Researcher: The target is signal peptidase I from Candidatus Nitrosocosmicus arcticus.

Target sequence: MINSISFLYQSSFALTTFVAASDSMAPSIRTHDIVNTDENFSFDDLKIDDIIVFRAPDPAEENKTVVSRITAVIENGNNVTGNVVLCAPIAINNPIQERTILTKGDANECSIPGIDFPIDEQNYIGKVVSVVMAK

Starting minibinder: MDLRELVEELKELLKEYLEDAKKNDTFPDLEERALEKLLRWFDENDDYDEETYSHFRQLALSIERGGPLKFLFGDDEEDQ

A model of the two together, with the target as the first chain:
């Protein structure tokens, strides 16, 4: 009985707090909004329209933590669920073997290779579960 | 102490955090600039209402829990 209350408090402490530094997810997330993220949400359970936090995949961007919305899931080579609209052509060096995620900011018309794609378990951080609006 | 005073105290906490981070070189330049933009935004928002206080309080508590402030960037190259 007391353990149920403890469990609820512990789940609450699992969230990671971020501050948005970009309007790329407007109107869903705006600069200075507080973004609460569940870093324990499984990569394999992610779906189209989830908003996620990840490390940018391009090594030139390696210190950048990004927030964006899932628009496509790519598996077994060219098995694509969702929609892919790229801002620039992708150089294709290797077939996509593992589940790979592509995102796009809500405020943008296209996905940026090296930032929004490719996202896998190595650079995925967590799923956004709530946003507290800045005023 | 009224709400205005509480917000001003929280602003001072964030300014001290930024000063310490600069002195000790504990922020990447990108995150330092993000914090500076946040503080400017707070100076421009002078409404001192409960939403402003609640927002500031959450940020201040994040600092007090021992973590650096963490920032999320967009899928743009230049404008943040």
């Amino acid at each position: 009985m007391i353990n149920s209350i403890s469990f609820l408090y512990q789940s609450s402490f699992a969230l990671t707090t971020f501050v948005a530094a970009s309007d790329s997810m407007a109107p869903s997330i705006r600069t200075h909004d507080i973004v609460n993220t569940d870093e324990n949400f499984s990569f394999d359970d992610l779906k189209i329209d989830d908003i996620i936090v990840f490390r940018a995949p391009d090594p030139a961007e390696e210190n950048k933590t990004v927030v964006s919305r899932i628009t496509a899931v790519i598996e077994n080579g060219n098995n694509v669920t969702g929609n892919v609209v790229l801002c620039a052509p992708i150089a294709i060096n290797n077939p996509i073997q593992e589940r790979t995620i592509l995102t796009k900011g809500d405020a943008n018309e296209c996905s940026i290779p090296g930032i929004d794609f490719p996202i896998d378990e190595q650079n995925y951080i967590g799923k956004v579960v709530s946003v507290v609006m800045a005023k | 102490m009224d709400l205005r005073e509480l917000v001003e105290e929280l602003k001072e906490l964030l300014k001290e955090y930024l000063e310490d981070a600069k002195k000790n070189d504990t922020f990447p330049d990108l995150e330092e600039r993000a914090l500076e933009k946040l503080l400017r935004w707070f100076d421009e928002n002078d409404d001192y209402d409960e939403e402003t206080y609640s927002h500031f309080r959450q940020l201040a508590l994040s600092i007090e829990r021992g973590g650096p402030l963490k920032f999320l960037f967009g899928d743009d190259e230049e404008d943040q």

Modeller: All structures and binding outcomes here are computed predictions, and none comes from an experiment.

Researcher: What does K37->L do in the binder's second helix?

Modeller: It scores far below the starting design, which remains the template. K37 only grazes target H32, yet with leucine the complex has no reliable predicted arrangement. Losing a charge may matter, but such a faint contact doesn't explain the drop.

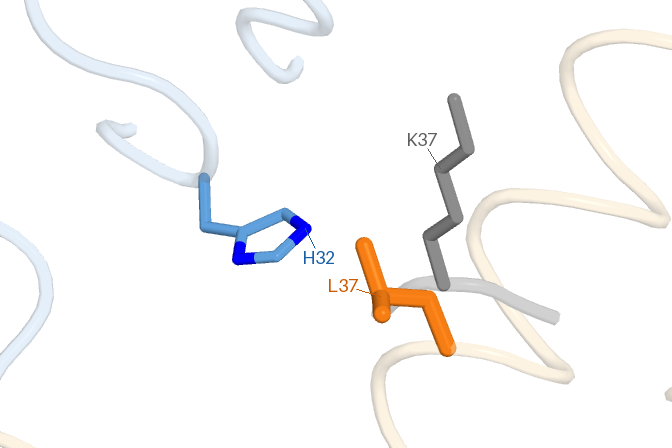
K37->L overlaid on the earlier pose near target H32, with the old side chain gray, the new one orange and the target blue. Only one of the repeated predictions is pictured each time, with dashes for its possible hydrogen bonds; the text goes by what most predictions agree on, which may be fewer bonds.

Researcher: How about L13->I in the first helix with F56->Y in the third?

Modeller: That variant scores above the template and replaces it, so both mutations carry forward. Position 13 makes no lasting target contact with either residue. F56 has none either, but Y56 rests against target V19 and I34 and hydrogen-bonds to the backbone of H32. Tyrosine adds a hydroxyl to the ring, suiting a place where hydrophobic side chains lie beside polar backbone. That plausibly explains the gain, though neither mutation is tested alone.

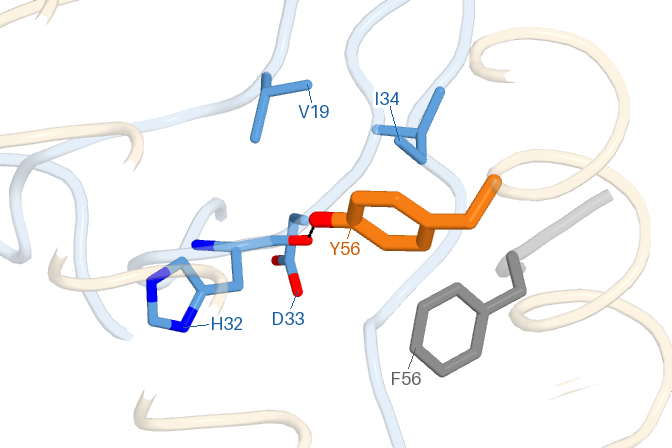
F56->Y with target V19, H32, D33 and I34.

Researcher: And N24->Y in the first helix, together with L69->V in the loop before the binder's strand?

Modeller: The pair scores about level with the template, and neither is kept. Position 24 has no steady hold on the target before or after, while the shorter V69 brushes target V19 much as leucine does.

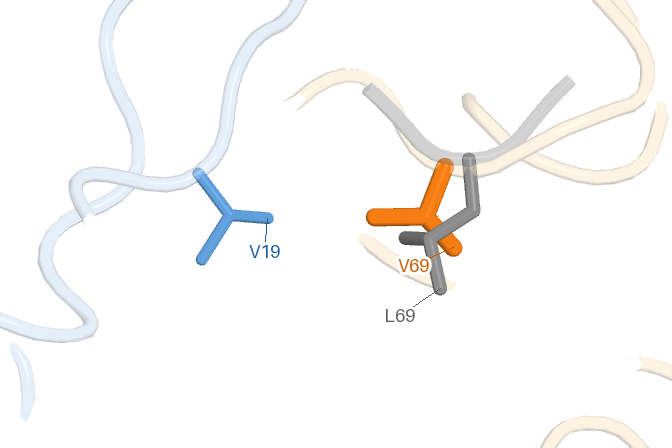
L69->V beside target V19.

Researcher: What happens within the strand, with F71->Y and L72->V?

Modeller: This scores far below the template. Binder F71 lies against target V19 and A21. L72 nestles among target F18, V35, V53, T65 and V67, while its backbone hydrogen-bonds with V19 and A21. The variant has no dependable placement. Valine may underfill that largely hydrophobic pocket, or tyrosine's hydroxyl may suit its nonpolar neighbours poorly; the two can't be separated here.

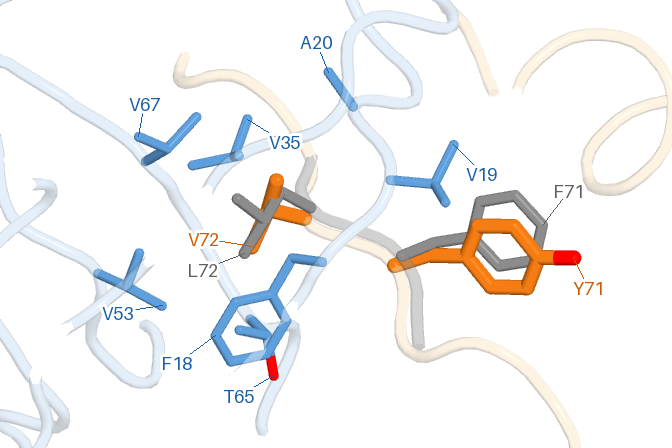
F71->Y and L72->V with target F18, V19, A20, V35, V53, T65 and V67.

Researcher: Just past the strand, what about G74->A with D75->F?

Modeller: They score far below the template, with no convincing docking. In the template, the backbone of G74 hydrogen-bonds to target K64. D75 bonds to target N108 and the backbone of G105, and sits against D116 despite their shared charge. Alanine restricts the backbone shapes glycine allows, and phenylalanine's side chain can't make those bonds, so either could disturb the loop.

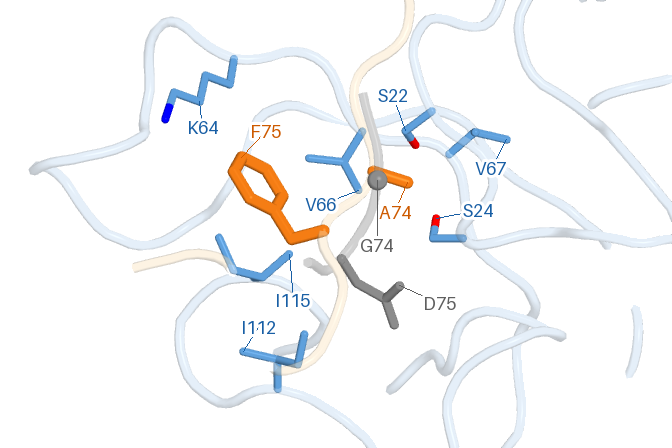
G74->A and D75->F with target S22, S24, K64, V66, V67, I112 and I115.

Researcher: Suppose the mutations are D49->F, in a loop, and K70->F, in the strand.

Modeller: The result scores far below the template. D49's faint contact with target K135 disappears. F70 keeps lysine's contact with target F18 and its backbone bond with V19, and also reaches T16. However, the binder shifts, and its H55 leaves target I34. The extra local contact comes with a changed fit elsewhere, and either mutation could be responsible.

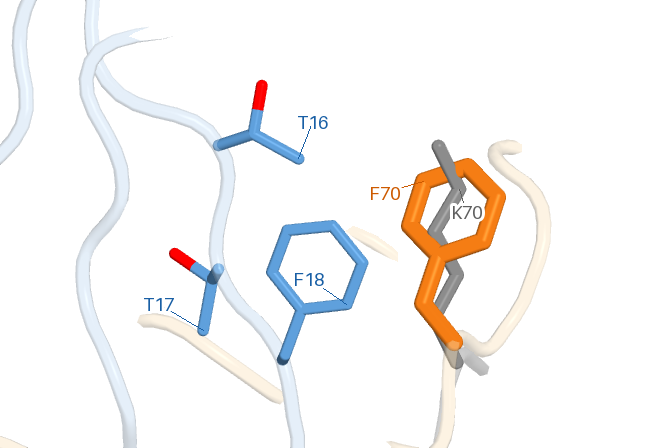
K70->F with target T16, T17 and F18.

Researcher: How does N24->Y fare alone?

Modeller: It scores far below the template. N24 has no regular partner on the target, yet with tyrosine the binder's placement becomes uncertain. The contacts don't explain that, or why the same mutation is tolerated alongside L69->V.

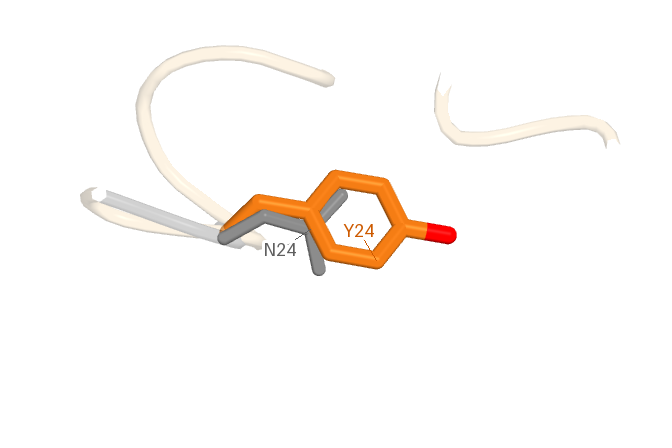
N24->Y overlaid on the earlier pose, with no target residue near enough to draw.

Researcher: And D75->F by itself?

Modeller: That scores below the template, though less severely than with G74->A. The ring finds target E61, K64 and I115, and the backbone bond to N108 survives. The other bond to N108 and the bond to G105 are gone, and binder F73 loses touch with target K64. Aspartate's hydrogen bonds seem worth more than the new packing, even with a like charge nearby. The milder drop also suggests that G74->A adds harm in the pair.

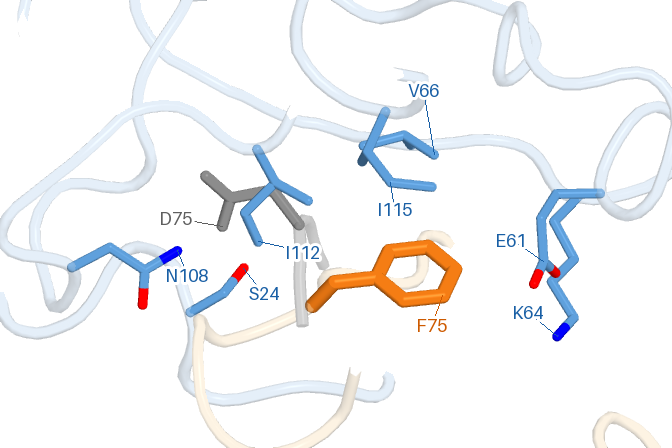
D75->F with target S24, E61, K64, V66, N108, I112 and I115.

Researcher: What does K70->G give?

Modeller: A variant scoring far below the template, with no trustworthy bound position. K70 leans on target F18 and pairs its backbone with V19. Glycine could make that backbone bond in principle, but it offers F18 no side chain, and its flexibility probably weakens the strand.

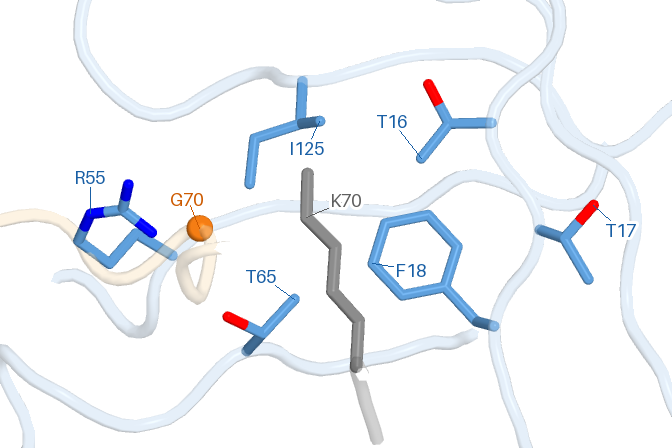
K70->G overlaid on the earlier pose with target T16, T17, F18, R55, T65 and I125.

Researcher: In the second helix, what about A34->K?

Modeller: It also scores far below the template. Binder A34 just reaches target A21, and with lysine the prediction settles on no clear arrangement. There may be too little room for a long, charged side chain.

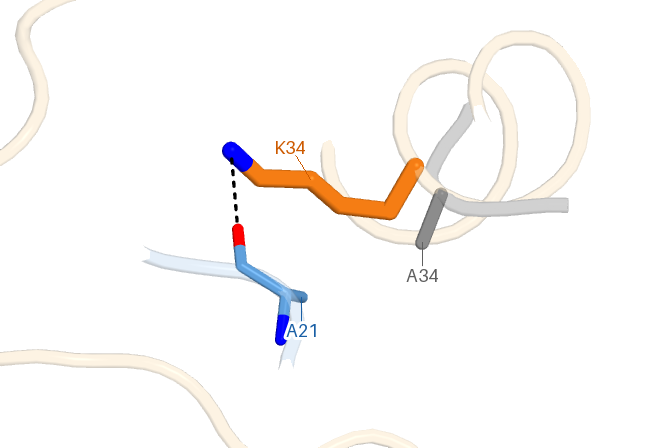
A34->K beside target A21.

Researcher: What if K70->F is combined with D75->H?

Modeller: The combination scores below the template. F70 again adds target T16 while retaining F18 and the backbone bond with V19. H75 touches target I112 but gives up aspartate's hydrogen bonds to G105 and N108 and its contact with D116. Lost bonds would fit the result for D75->F, although K70->F may contribute.

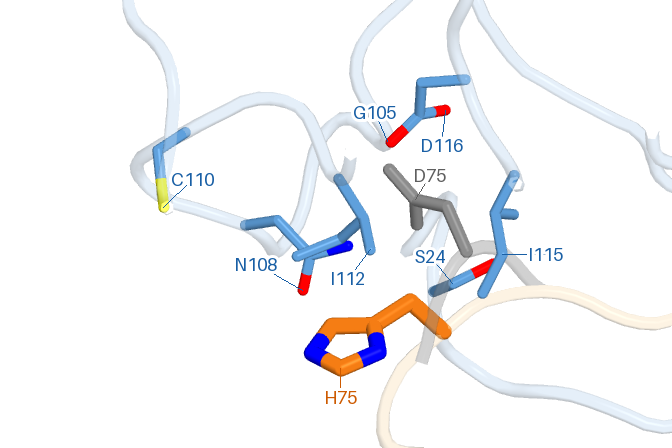
D75->H with target S24, G105, N108, C110, I112, I115 and D116.

Researcher: How does the loop mutation Y48->R compare?

Modeller: It scores about the same as the template and isn't adopted. Tyrosine skims target K135, and arginine skims A134 instead. So peripheral a position apparently accepts either a ring or a positive charge.

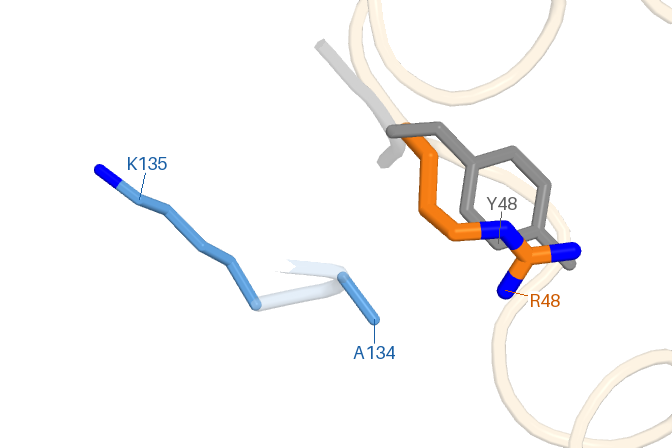
Y48->R near target A134 and K135.

Researcher: Back in the strand, what about L72->Y?

Modeller: On its own, it scores far below the template and leaves the docking unresolved. Leucine fits among target F18, V35, V53, T65 and V67, where tyrosine is probably too bulky and polar at its tip. Together with the variant containing V72, this suggests a pocket selective for size and shape.

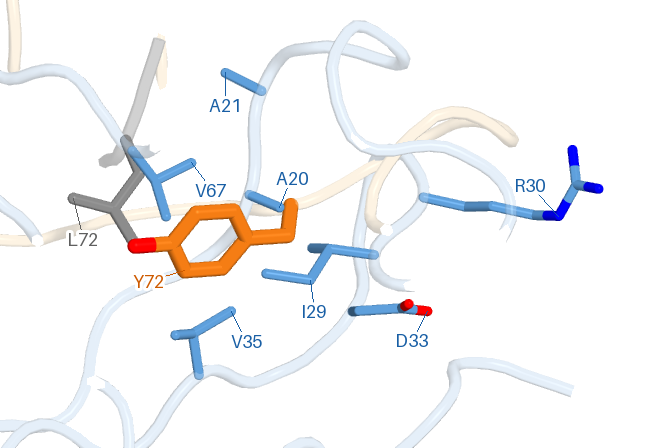
L72->Y overlaid on the earlier pose with target A20, A21, I29, R30, D33, V35 and V67.

Researcher: What does E78->D do in the binder's tail?

Modeller: It scores above the template and becomes the new one, joining L13->I and F56->Y. E78 grazes target K64, whereas aspartate, with the same charge and one carbon fewer, makes no persistent contact. The gains lie in the third helix, where binder H55 meets target M133, L59 meets I34 and S62 meets T17. The binder may seat a little differently, but the contacts don't show how the tail causes that.

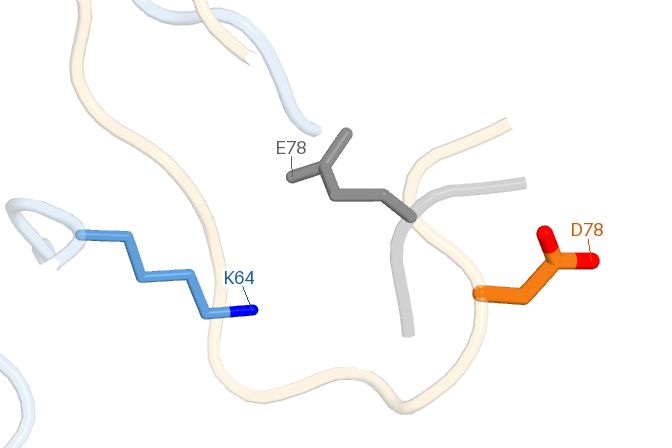
E78->D near target K64.

Researcher: And D2->N, at the binder's N-terminus, with L69->V?

Modeller: Together they score below the template. Neither residue at position 2 engages the target. L69 now rests against target V19, a contact valine loses, and binder S62 also leaves target T17. Leucine's reach may matter more in this template than in the earlier one, but D2->N could share the responsibility.

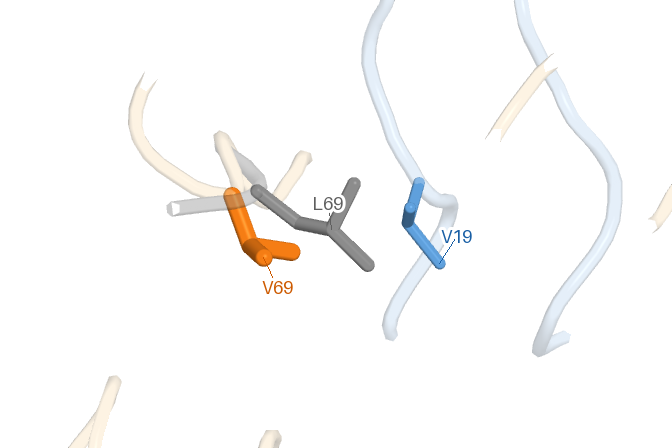
L69->V with target V19.

Researcher: What comes of A60->L in the third helix plus E77->D in the tail?

Modeller: That variant scores far below the template. Neither position holds the target steadily, before or after. Binder L69 loses target V19, which hints at an indirect effect but hardly accounts for so large a fall.

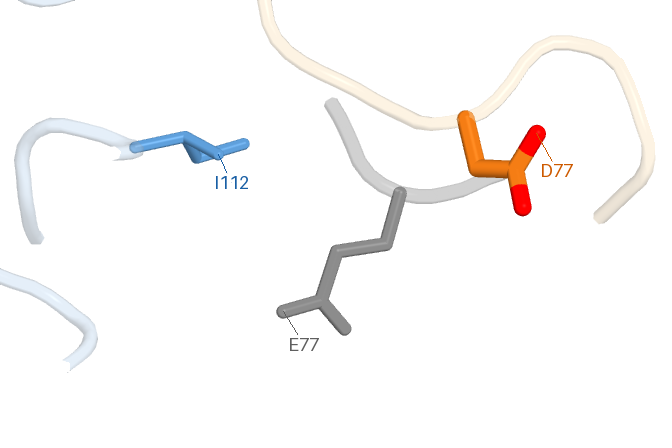
E77->D near target I112.

Researcher: What if E77->D is paired with N24->Y?

Modeller: This pair scores far below the template too. Both positions still lack stable target contacts, but the binder moves. Its L69 leaves target V19, and D75 loses its bond to target G105 while drawing away from D116. E77->D appears in two poor variants, yet never alone, and N24->Y scores poorly by itself on the earlier template, so the cause stays open.

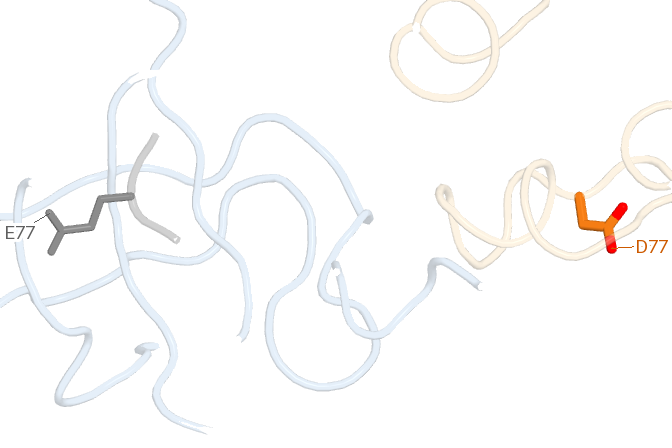
E77->D with the old binder overlaid on the new pose and no target residue near enough to draw.

Researcher: How about E9->A in the first helix?

Modeller: It scores below the template. Neither side chain has a consistent target contact, but binder H55, S62 and L69 lose target M133, T17 and V19, respectively. Glutamate may help hold the helices in position, though the contacts give no direct explanation.

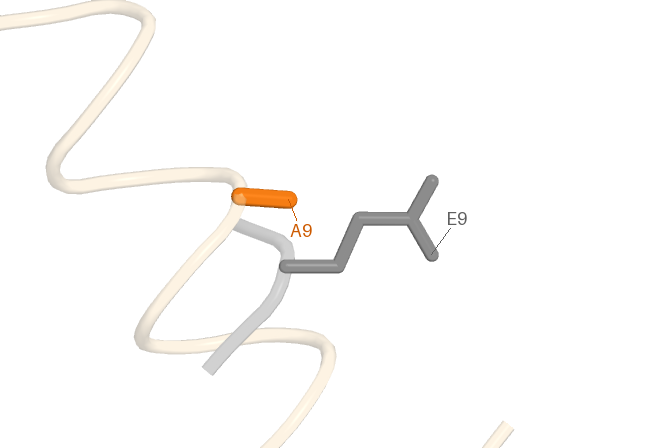
E9->A with the old binder overlaid on the new pose and no target residue near enough to draw.

Researcher: Which design is best overall?

Modeller: The template carrying L13->I, F56->Y and E78->D. It scores far above the start, and its interface is predicted with confidence.

Final sequence: MDLRELVEELKEILKEYLEDAKKNDTFPDLEERALEKLLRWFDENDDYDEETYSHYRQLALSIERGGPLKFLFGDDEDDQ

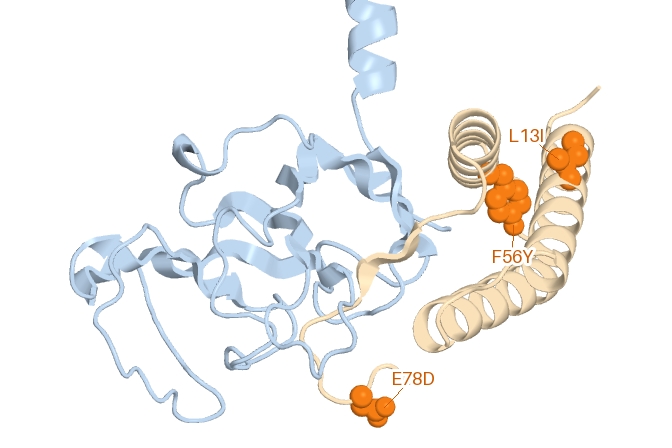
The final complex, with the target pale blue, the binder pale orange and side chains that differ from the start as orange spheres.

Researcher: What does this target want from a binder?

Modeller: The predictions favor a strand at binder positions 70 to 73, pairing its backbone with target V19 and A21 on one side and T65 and V67 on the other. Leucine suits position 72, in the hydrophobic pocket, flanked by phenylalanines at 71 and 73. Lysine at 70 covers target F18, and leucine at 69 reaches V19. After the strand, they favor glycine at 74 and aspartate at 75 for its bonds to target G105 and N108, with D76 bonding to S22.

The helices supply a second patch. Binder L38 and W41 cover target H32, H55 bonds to its backbone, and H55 and L59 lie against target I34. Tyrosine at 56 belongs to an improving pair, though its new contacts aren't evident in the final model, and the shorter aspartate is preferred at 78.

The predictions argue against tyrosine at 72, glycine at 70, rings at 75, lysine at 34 and leucine at 37. Positions away from the interface also need care, since mutations such as E9->A can lower predicted binding without touching the target.